Client: The target is a PAS domain S-box-containing protein from Flavobacteriaceae.

Target sequence: MSEMKLYDKAAERFYRSKPLNCFPLLSHDFTCNYFDAFCEHFSDSSDLWQLSQVNNWDGFTERDKNSIKENLVVIVTDMNLKIVFASSNISDLTGYKKNEVIGRKPSMFQGSETSESVKNRIRTAVGQGRSFEETLINYKKNGSPYTCSIKGKPLFDKKGELVNFIAYERAVA

Starting minibinder: MSLLEKYRRLLAATKSKLDQLDRFLATNDLSASDREFFEEMHREFARFVEAYERFVREAERRAQ

Computed backbone of the complex, before any changes:
């Protein structure tokens, strides 16, 4: 379940039984956070749509568009594995702001405890233009380790050329 | 900042986002699927506008 869904569910559960005329139903902190998150969702979705048009993506599906709504972290790279897009919630996952990761490679998140065999499997799948799903230890900007679930897939243009890779990431226990 | 002032700022911000989304929908050649995706977001922002308008009216009433 995405971080956004968990947050929305918690807020909904707490206020479901409150009287409508009670201003805590309007919980100003939850309302502000929910609105801010939705604004980020619009900004990220429109930027990602624009990227899809510029690169003429084929097979970019409704599920892919809904991943941002479900609060997954979305990263898109070029063919040199340089990040060209990151969703705004990357800062919650990694501690890096999106402008700190653009132009960098996803290996920036790896560190001493990141499994070499997992890295090798990802490298092989990327080199073959194939989808992959892995769990690996990554590191936040402050050096703290976290377990990251990554689903990655190639993005082809309408001419059949491999033009980008997209990854959907979240922290797991 | 007062609760009334906070809700007035949220309402203005929401209307600004709704205007941005209206412009996005009007200026881009969206597929039917993409148009529906962003129109659902538009409906969500409209719901925020309705909620914040109600919050502002209630806060104004209580300030009297």
């Amino acid at each position: 379940m995405s971080e956004m869904k968990l947050y929305d569910k918690a807020a909904e559960r707490f206020y479901r039984s409150k009287p409508l005329n009670c201003f805590p139903l309007l919980s100003h902190d939850f309302t502000c956070n929910y609105f801010d998150a939705f604004c980020e969702h619009f900004s990220d979705s429109s930027d990602l749509w624009q990227l899809s048009q510029v690169n003429n993506w084929d097979g970019f599906t409704e599920r892919d568009k809904n991943s941002i709504k479900e609060n997954l972290v979305v990263i898109v790279t070029d063919m040199n594995l340089k990040i060209v897009f990151a969703s705004s919630n990357i800062s919650d996952l990694t501690g890096y702001k999106k402008n700190e990761v653009i132009g960098r490679k996803p290996s920036m998140f790896q560190g001493s405890e990141t499994s070499e065999s997992v890295k090798n499997r990802i490298r092989t799948a990327v080199g073959q233009g194939r989808s992959f799903e892995e769990t690996l230890i990554n590191y936040k900007k402050n050096g703290s380790p976290y377990t990251c679930s990554i689903k990655g897939k190639p993005l082809f243009d309408k001419k059949g050329e491999l033009v980008n890779f997209i990854a959907y990431e979240r922290a797991v226990a | 900042m007062s609760l009334l002032e906070k809700y007035r700022r949220l309402l203005a911000a929401t209307k600004s986002k709704l205007d941005q989304l209206d412009r996005f929908l009007a200026t881009n050649d969206l597929s039917a699927s993409d148009r529906e995706f962003f129109e659902e977001m538009h409906r969500e922002f409209a719901r925020f506008v309705e909620a914040y308008e109600r919050f502002v009216r209630e806060a104004e009433r209580r300030a009297q």

Consultant: Every structure and change in binding discussed here is a computed prediction, not a measurement.

Client: Trial 1 makes the binder mutations A13→M and D34→I. What happens?

Consultant: The pair is predicted to weaken binding, so the starting design stays. In the binder's second helix, D34 hydrogen-bonds to target W49 and forms a salt bridge with target K65. Isoleucine can do neither, although it touches target W49, F60 and T61 in a shifted pose. Position 13, in the first helix, meets target F35 either way. The lost polar contacts are the likely cost, but neither mutation is tested alone.

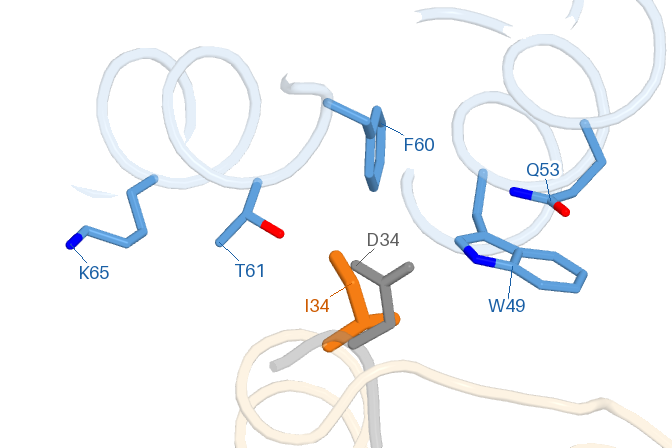
D34→I near target W49, F60, T61 and K65, with the old side chain gray, the new one orange and target residues blue. The close-ups each come from a single predicted structure, whose polar contacts are dashed; the discussion ignores those that don't recur across predictions.

Client: What about S33→E with F37→S in trial 2?

Consultant: Predicted binding is about the same, and neither is kept. In the second helix, S33 hydrogen-bonds to target E62 and K65, whereas glutamate puts a like charge beside E62. Serine at 37 gives up the ring's packing against target S45 and K65. Both look costly, but the binder shifts and its F48 reaches target T31, which may compensate.

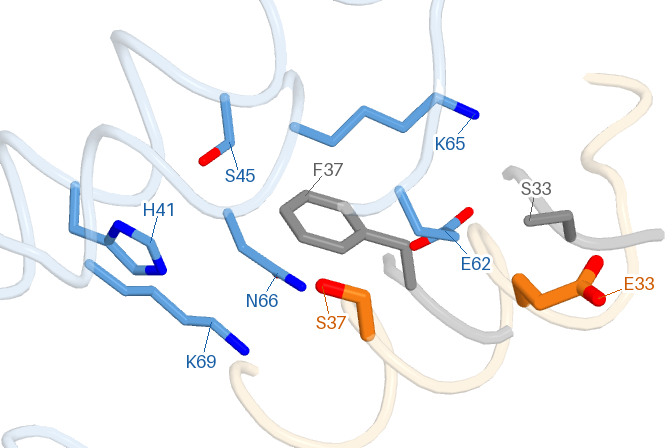
F37→S and S33→E with target S45, E62 and K65.

Client: Trial 3 is R47→E alone. Does reversing that charge matter?

Consultant: It is expected to make little difference and is left out. The pose moves, but neither side chain at this second-helix position holds a lasting contact with the target.

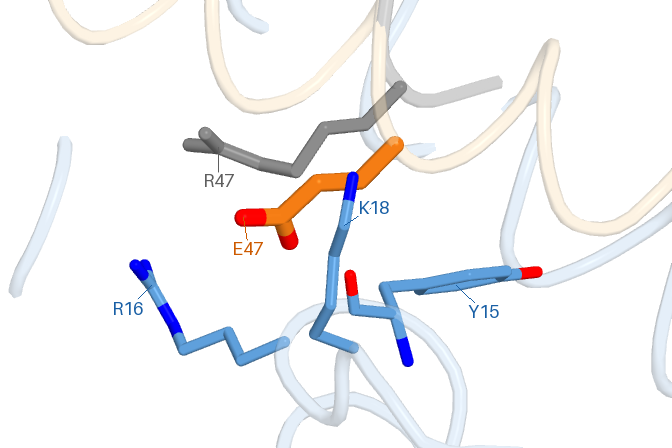
R47→E with target Y15, R16 and K18.

Client: How do K6→Q and L30→I fare in trial 4?

Consultant: They are expected to hurt, and both are dropped. K6, in the first helix, lies against target H28 and pairs with the negative charge of target D29. Glutamine adds a hydrogen bond to H28 but loses the salt bridge. In the binder's loop, isoleucine at 30 still touches target W49, though it branches closer to the backbone than leucine. Either the missing charge or the altered shape could be responsible.

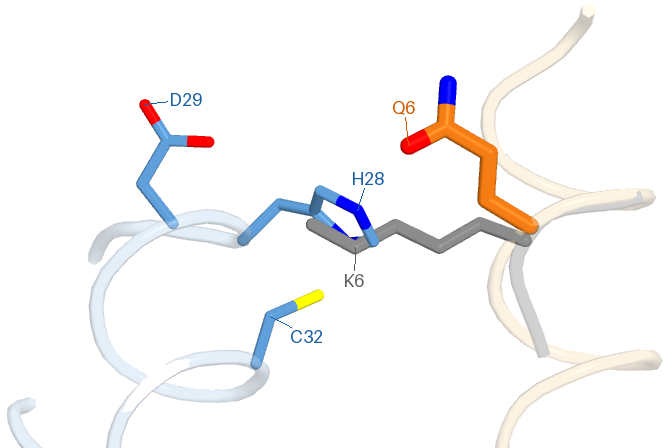
K6→Q beside target H28, D29 and C32.

Client: And R54→A in trial 5?

Consultant: Predicted binding hardly moves, so arginine stays. This second-helix position has no stable contact with the target before or after, so shortening it apparently takes nothing from the interface.

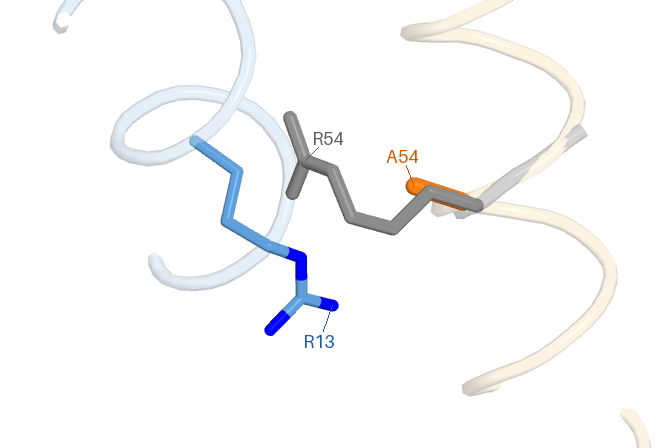
R54→A with target R13, the old binder overlaid on the new pose.

Client: Trial 6 combines M41→F and A51→L. What is the result?

Consultant: This pair is predicted to strengthen binding and becomes the best design so far. Both sit in the second helix. M41 rests against target F38, H41 and F42; phenylalanine keeps those neighbours and also reaches target S45 and K69. A broad, rigid ring plausibly suits this aromatic patch better than a flexible chain. Leucine at 51 only grazes target Y7 and T31, where alanine has no lasting contact. The pose also adjusts, bringing binder F37 against target N66 and binder F55 against target T31. The contacts point toward position 41, but the gain belongs to the pair.

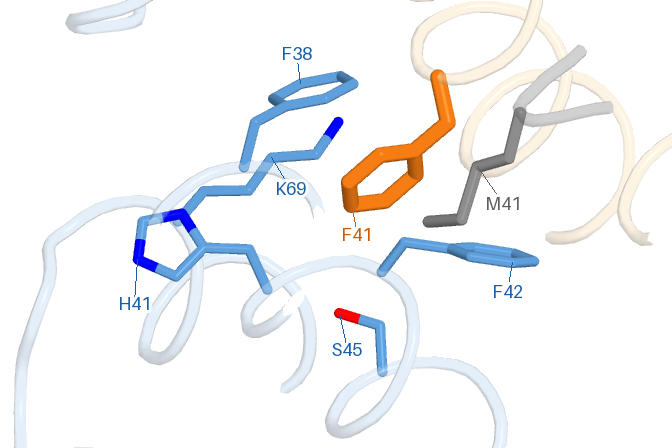
M41→F among target F38, H41, F42, S45 and K69.

Client: Building on that design, what do Y7→E and L51→Y do in trial 7?

Consultant: They leave predicted binding roughly level and are not carried forward. Glutamate at 7, in the first helix, keeps tyrosine's contact with target H28 and adds a hydrogen bond. Tyrosine at 51 engages more fully than leucine, lying against target F23, H28 and T31 and also hydrogen-bonding to H28. However, the binder shifts: its L3 and K6 leave target H28, and its L10 leaves target C32. Gains and losses may cancel.

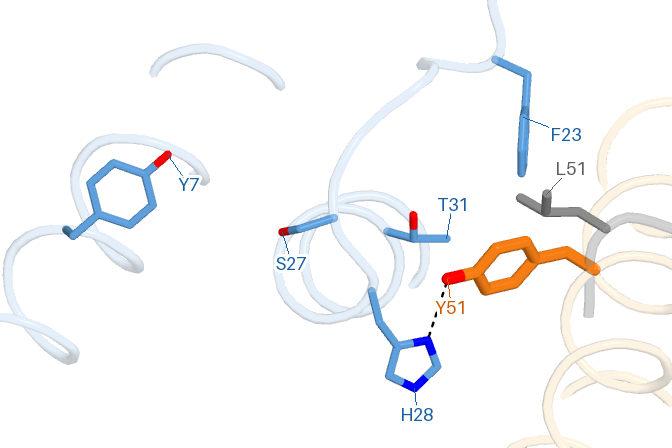
L51→Y with target F23, H28 and T31.

Client: Trial 8 is F55→W. What does a larger ring do?

Consultant: No real change in binding is expected, so F55 remains. Late in the second helix, phenylalanine touches target T31, and tryptophan extends to target H28 too. Meanwhile binder L3 loses target H28 and binder A13 loses target F35, so the extra bulk seems only to redistribute contact.

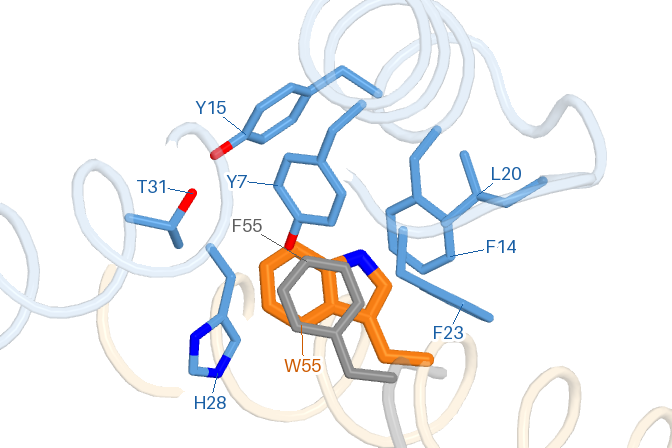
F55→W with target F23, H28 and T31.

Client: Trial 9 returns to R47→E, now on the design from trial 6. How does it compare?

Consultant: The prediction is again essentially unchanged, and the mutation is not kept. Where arginine has no steady partner, glutamate now forms a salt bridge with target K9. Elsewhere, binder L3, Y52 and F55 lose their packing against target H28, F35 and T31, respectively. That may offset the bridge, and surface charge pairs often contribute little anyway because water competes for them.

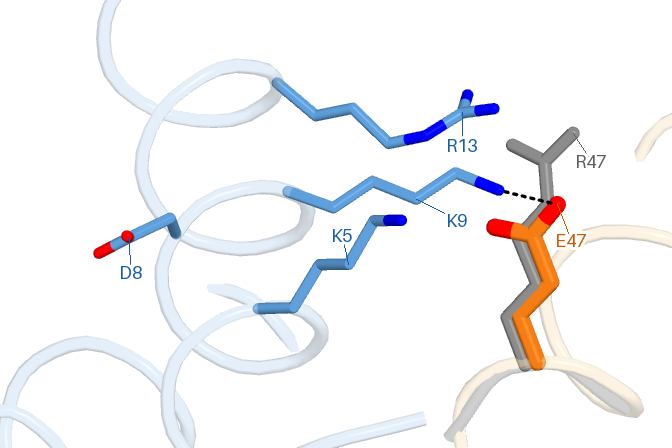
R47→E with target K5, D8, K9 and R13.

Client: What follows from L21→A, L30→P and F41→M in trial 10?

Consultant: Together they are predicted to weaken binding greatly, and all are discarded. Methionine at 41 retains target F38, H41 and F42 but loses S45 and K69. Alanine at 21, in the first helix, still meets target F42, with less nonpolar surface to offer than leucine. Proline at 30 still meets target W49 but restricts the loop's backbone. Binder S33 and F37 also let go of target K65, and binder A13 of target F35. Any of the three mutations could contribute.

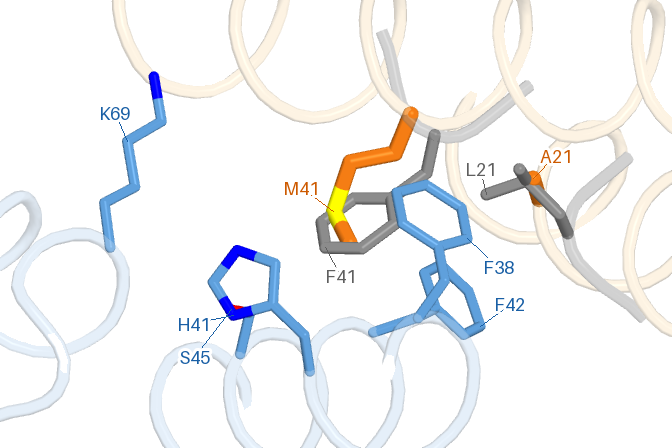
F41→M and L21→A with target F38, H41, F42, S45 and K69.

Client: And T14→A by itself, in trial 11?

Consultant: It is expected to help, giving a new best design so far. Both threonine and alanine at this first-helix position touch target F35. Binder Q20 gains contact with target F42, while binder F55 loses target T31. These contacts do not settle the reason. Alanine favors a helix more than threonine does, and a small side chain without a hydroxyl may fit more comfortably against the F35 ring.

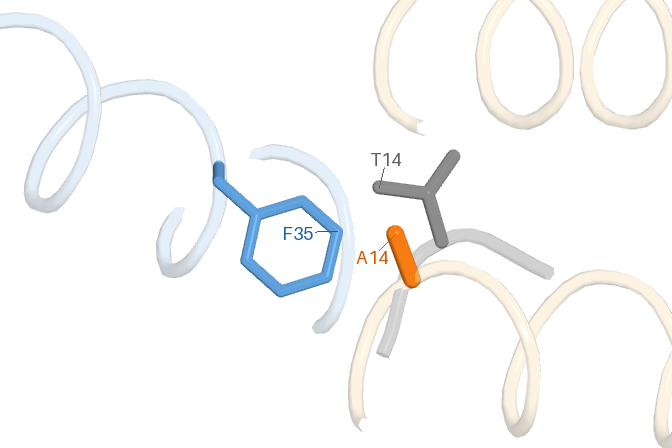
T14→A beside target F35.

Client: Trial 12 makes F37→L and F38→M in the binder. How does that go?

Consultant: Binding is predicted to weaken, so both second-helix phenylalanines stay. Binder F37 lies against target S45, K65 and K69, whereas leucine merely brushes S45 and K69. Binder F38 spans target F42, S45, S46 and W49, and methionine keeps only F42 and S45. Binder F24 and F41 lose contacts too, although binder L10 gains target F35. Being hydrophobic seems insufficient here; at least one ring probably matters for its shape.

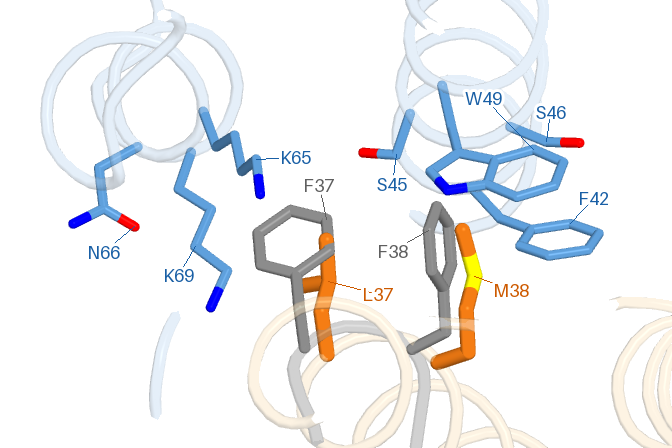
Binder F38→M and F37→L with target F42, S45, S46, W49, K65 and K69.

Client: What about A14→L, L30→F and E44→Q in trial 13?

Consultant: The combination is expected to hurt and is set aside. Each position keeps its target partner: 14 with F35, 30 with W49, and 44, in the second helix, with F38. Around them, binder L10 trades target C32 for F35, binder Q20 loses target F42, and binder L51 loses target T31. Extra bulk at 14 or 30 may disturb the fit, but removing the charge at 44 could also matter.

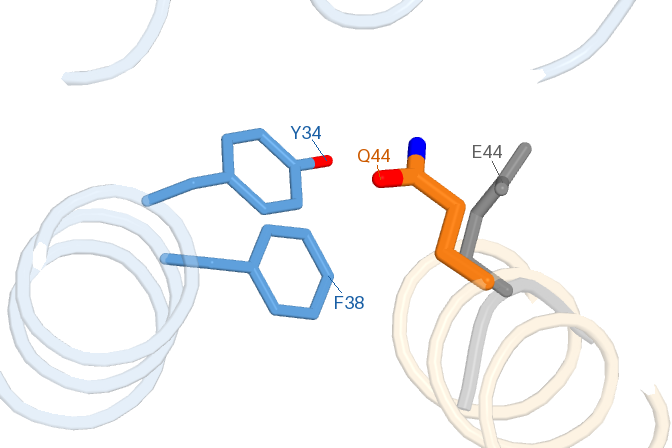
E44→Q with target Y34 and F38, the old binder overlaid on the new pose.

Client: Trial 14 brings together Y7→W, R47→E and Y52→F. What is predicted?

Consultant: These are predicted to strengthen binding, and all three enter the best design so far. Tryptophan at 7 keeps target H28 and adds T31. At 52, in the second helix, phenylalanine gives up tyrosine's hydrogen bond to the backbone of target T31 and packs against that residue instead, while keeping target F35. Binder K6 gains a backbone hydrogen bond with target H28 and binder L10 gains target F35, though binder L51 leaves T31. Position 47 has no steady contact either way, and its mutation alone is neutral in earlier designs. Better aromatic packing around T31 is therefore a reasonable inference, without singling out either ring.

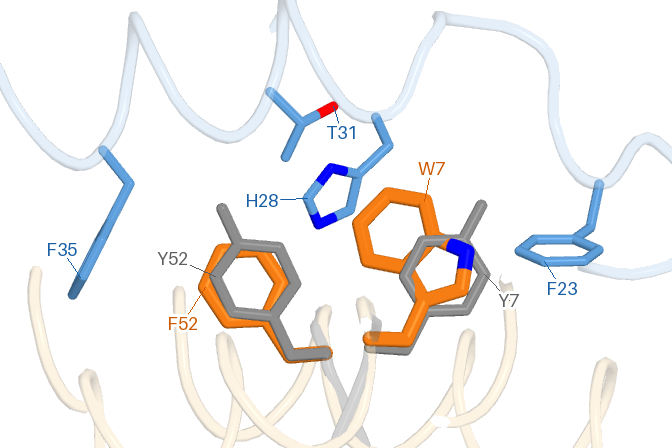
Y7→W and Y52→F with target H28, T31 and F35, the old binder overlaid on the new pose.

Client: Trial 15 tries F55→W in this new setting. What happens?

Consultant: It is expected neither to help nor to hurt, and is not adopted. Phenylalanine now touches target F23, while tryptophan meets target H28, T31 and C32 in a shifted pose. Binder K6 loses H28 and binder W7 loses T31, which suggests that the larger ring competes for surface the first helix already covers.

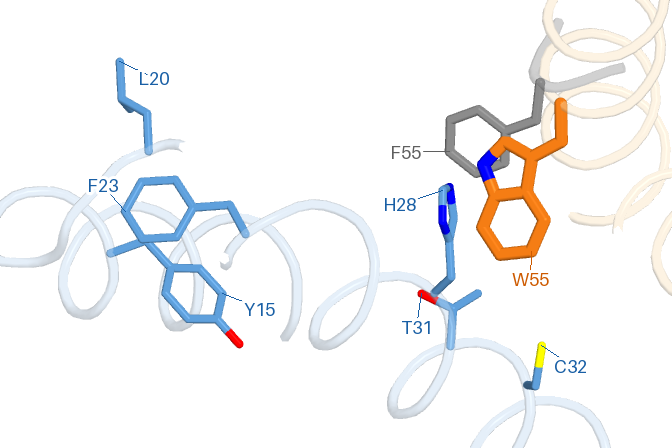
F55→W with target F23, H28, T31 and C32.

Client: And Q20→E together with F55→W, in trial 16?

Consultant: Predicted binding stays about where it is, so neither is kept. In the first helix, glutamate at 20 touches target F42 just as glutamine does. Tryptophan this time keeps target F23 and adds Y15. Binder L10 gains target T31, and binder D34 is no longer close to the like charge of target E62. These changes look favorable, so the contacts do not explain the flat outcome.

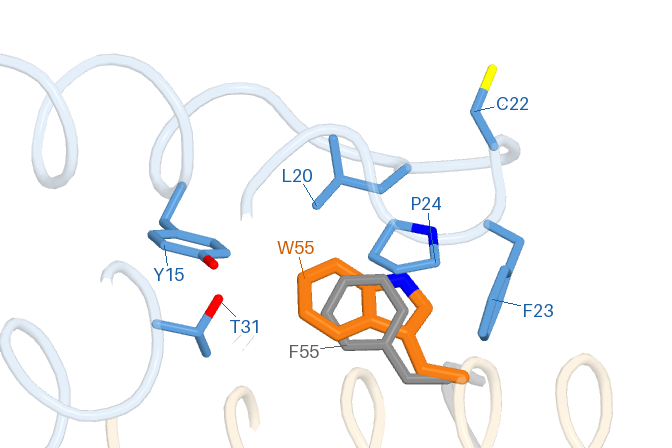
F55→W with target Y15, F23 and T31.

Client: Which design is best overall?

Consultant: The one from trial 14, which is predicted to bind far more strongly than the start. It carries Y7→W, T14→A, M41→F, R47→E, A51→L and Y52→F.

Final sequence: MSLLEKWRRLLAAAKSKLDQLDRFLATNDLSASDREFFEEFHREFAEFVELFERFVREAERRAQ

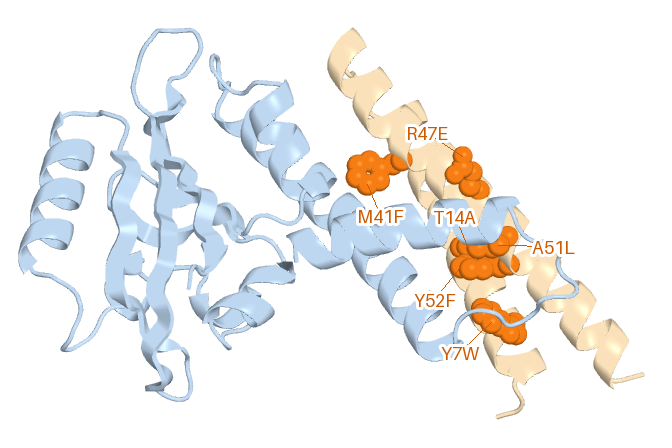
The whole final complex, with the target pale blue, the binder pale orange and side chains that differ from the start as orange spheres.

Client: What does this target want from a binder?

Consultant: The predictions favor an aromatic face on the second helix. Binder F37, F38 and F41 cover the region around target F42 and S45, while the unmutated F45 and F48 lie against target F35 and F38. Binder W7 and F52 are favored together near target T31, and small alanine at 14 opposite target F35. Around target W49, the favored arrangement keeps binder F24, leucine at 30 and aspartate at 34, with its hydrogen bond and its salt bridge to target K65.

The predictions argue against replacing the binder's rings at 37 and 38 together, making 34 hydrophobic, enlarging 14, replacing L30, or shrinking 21 and 41, although each warning comes from combined mutations. Changing the charge at 47 or 54, or enlarging the ring at 55, offers little alone. A new contact is best judged alongside whatever it displaces elsewhere on the binder.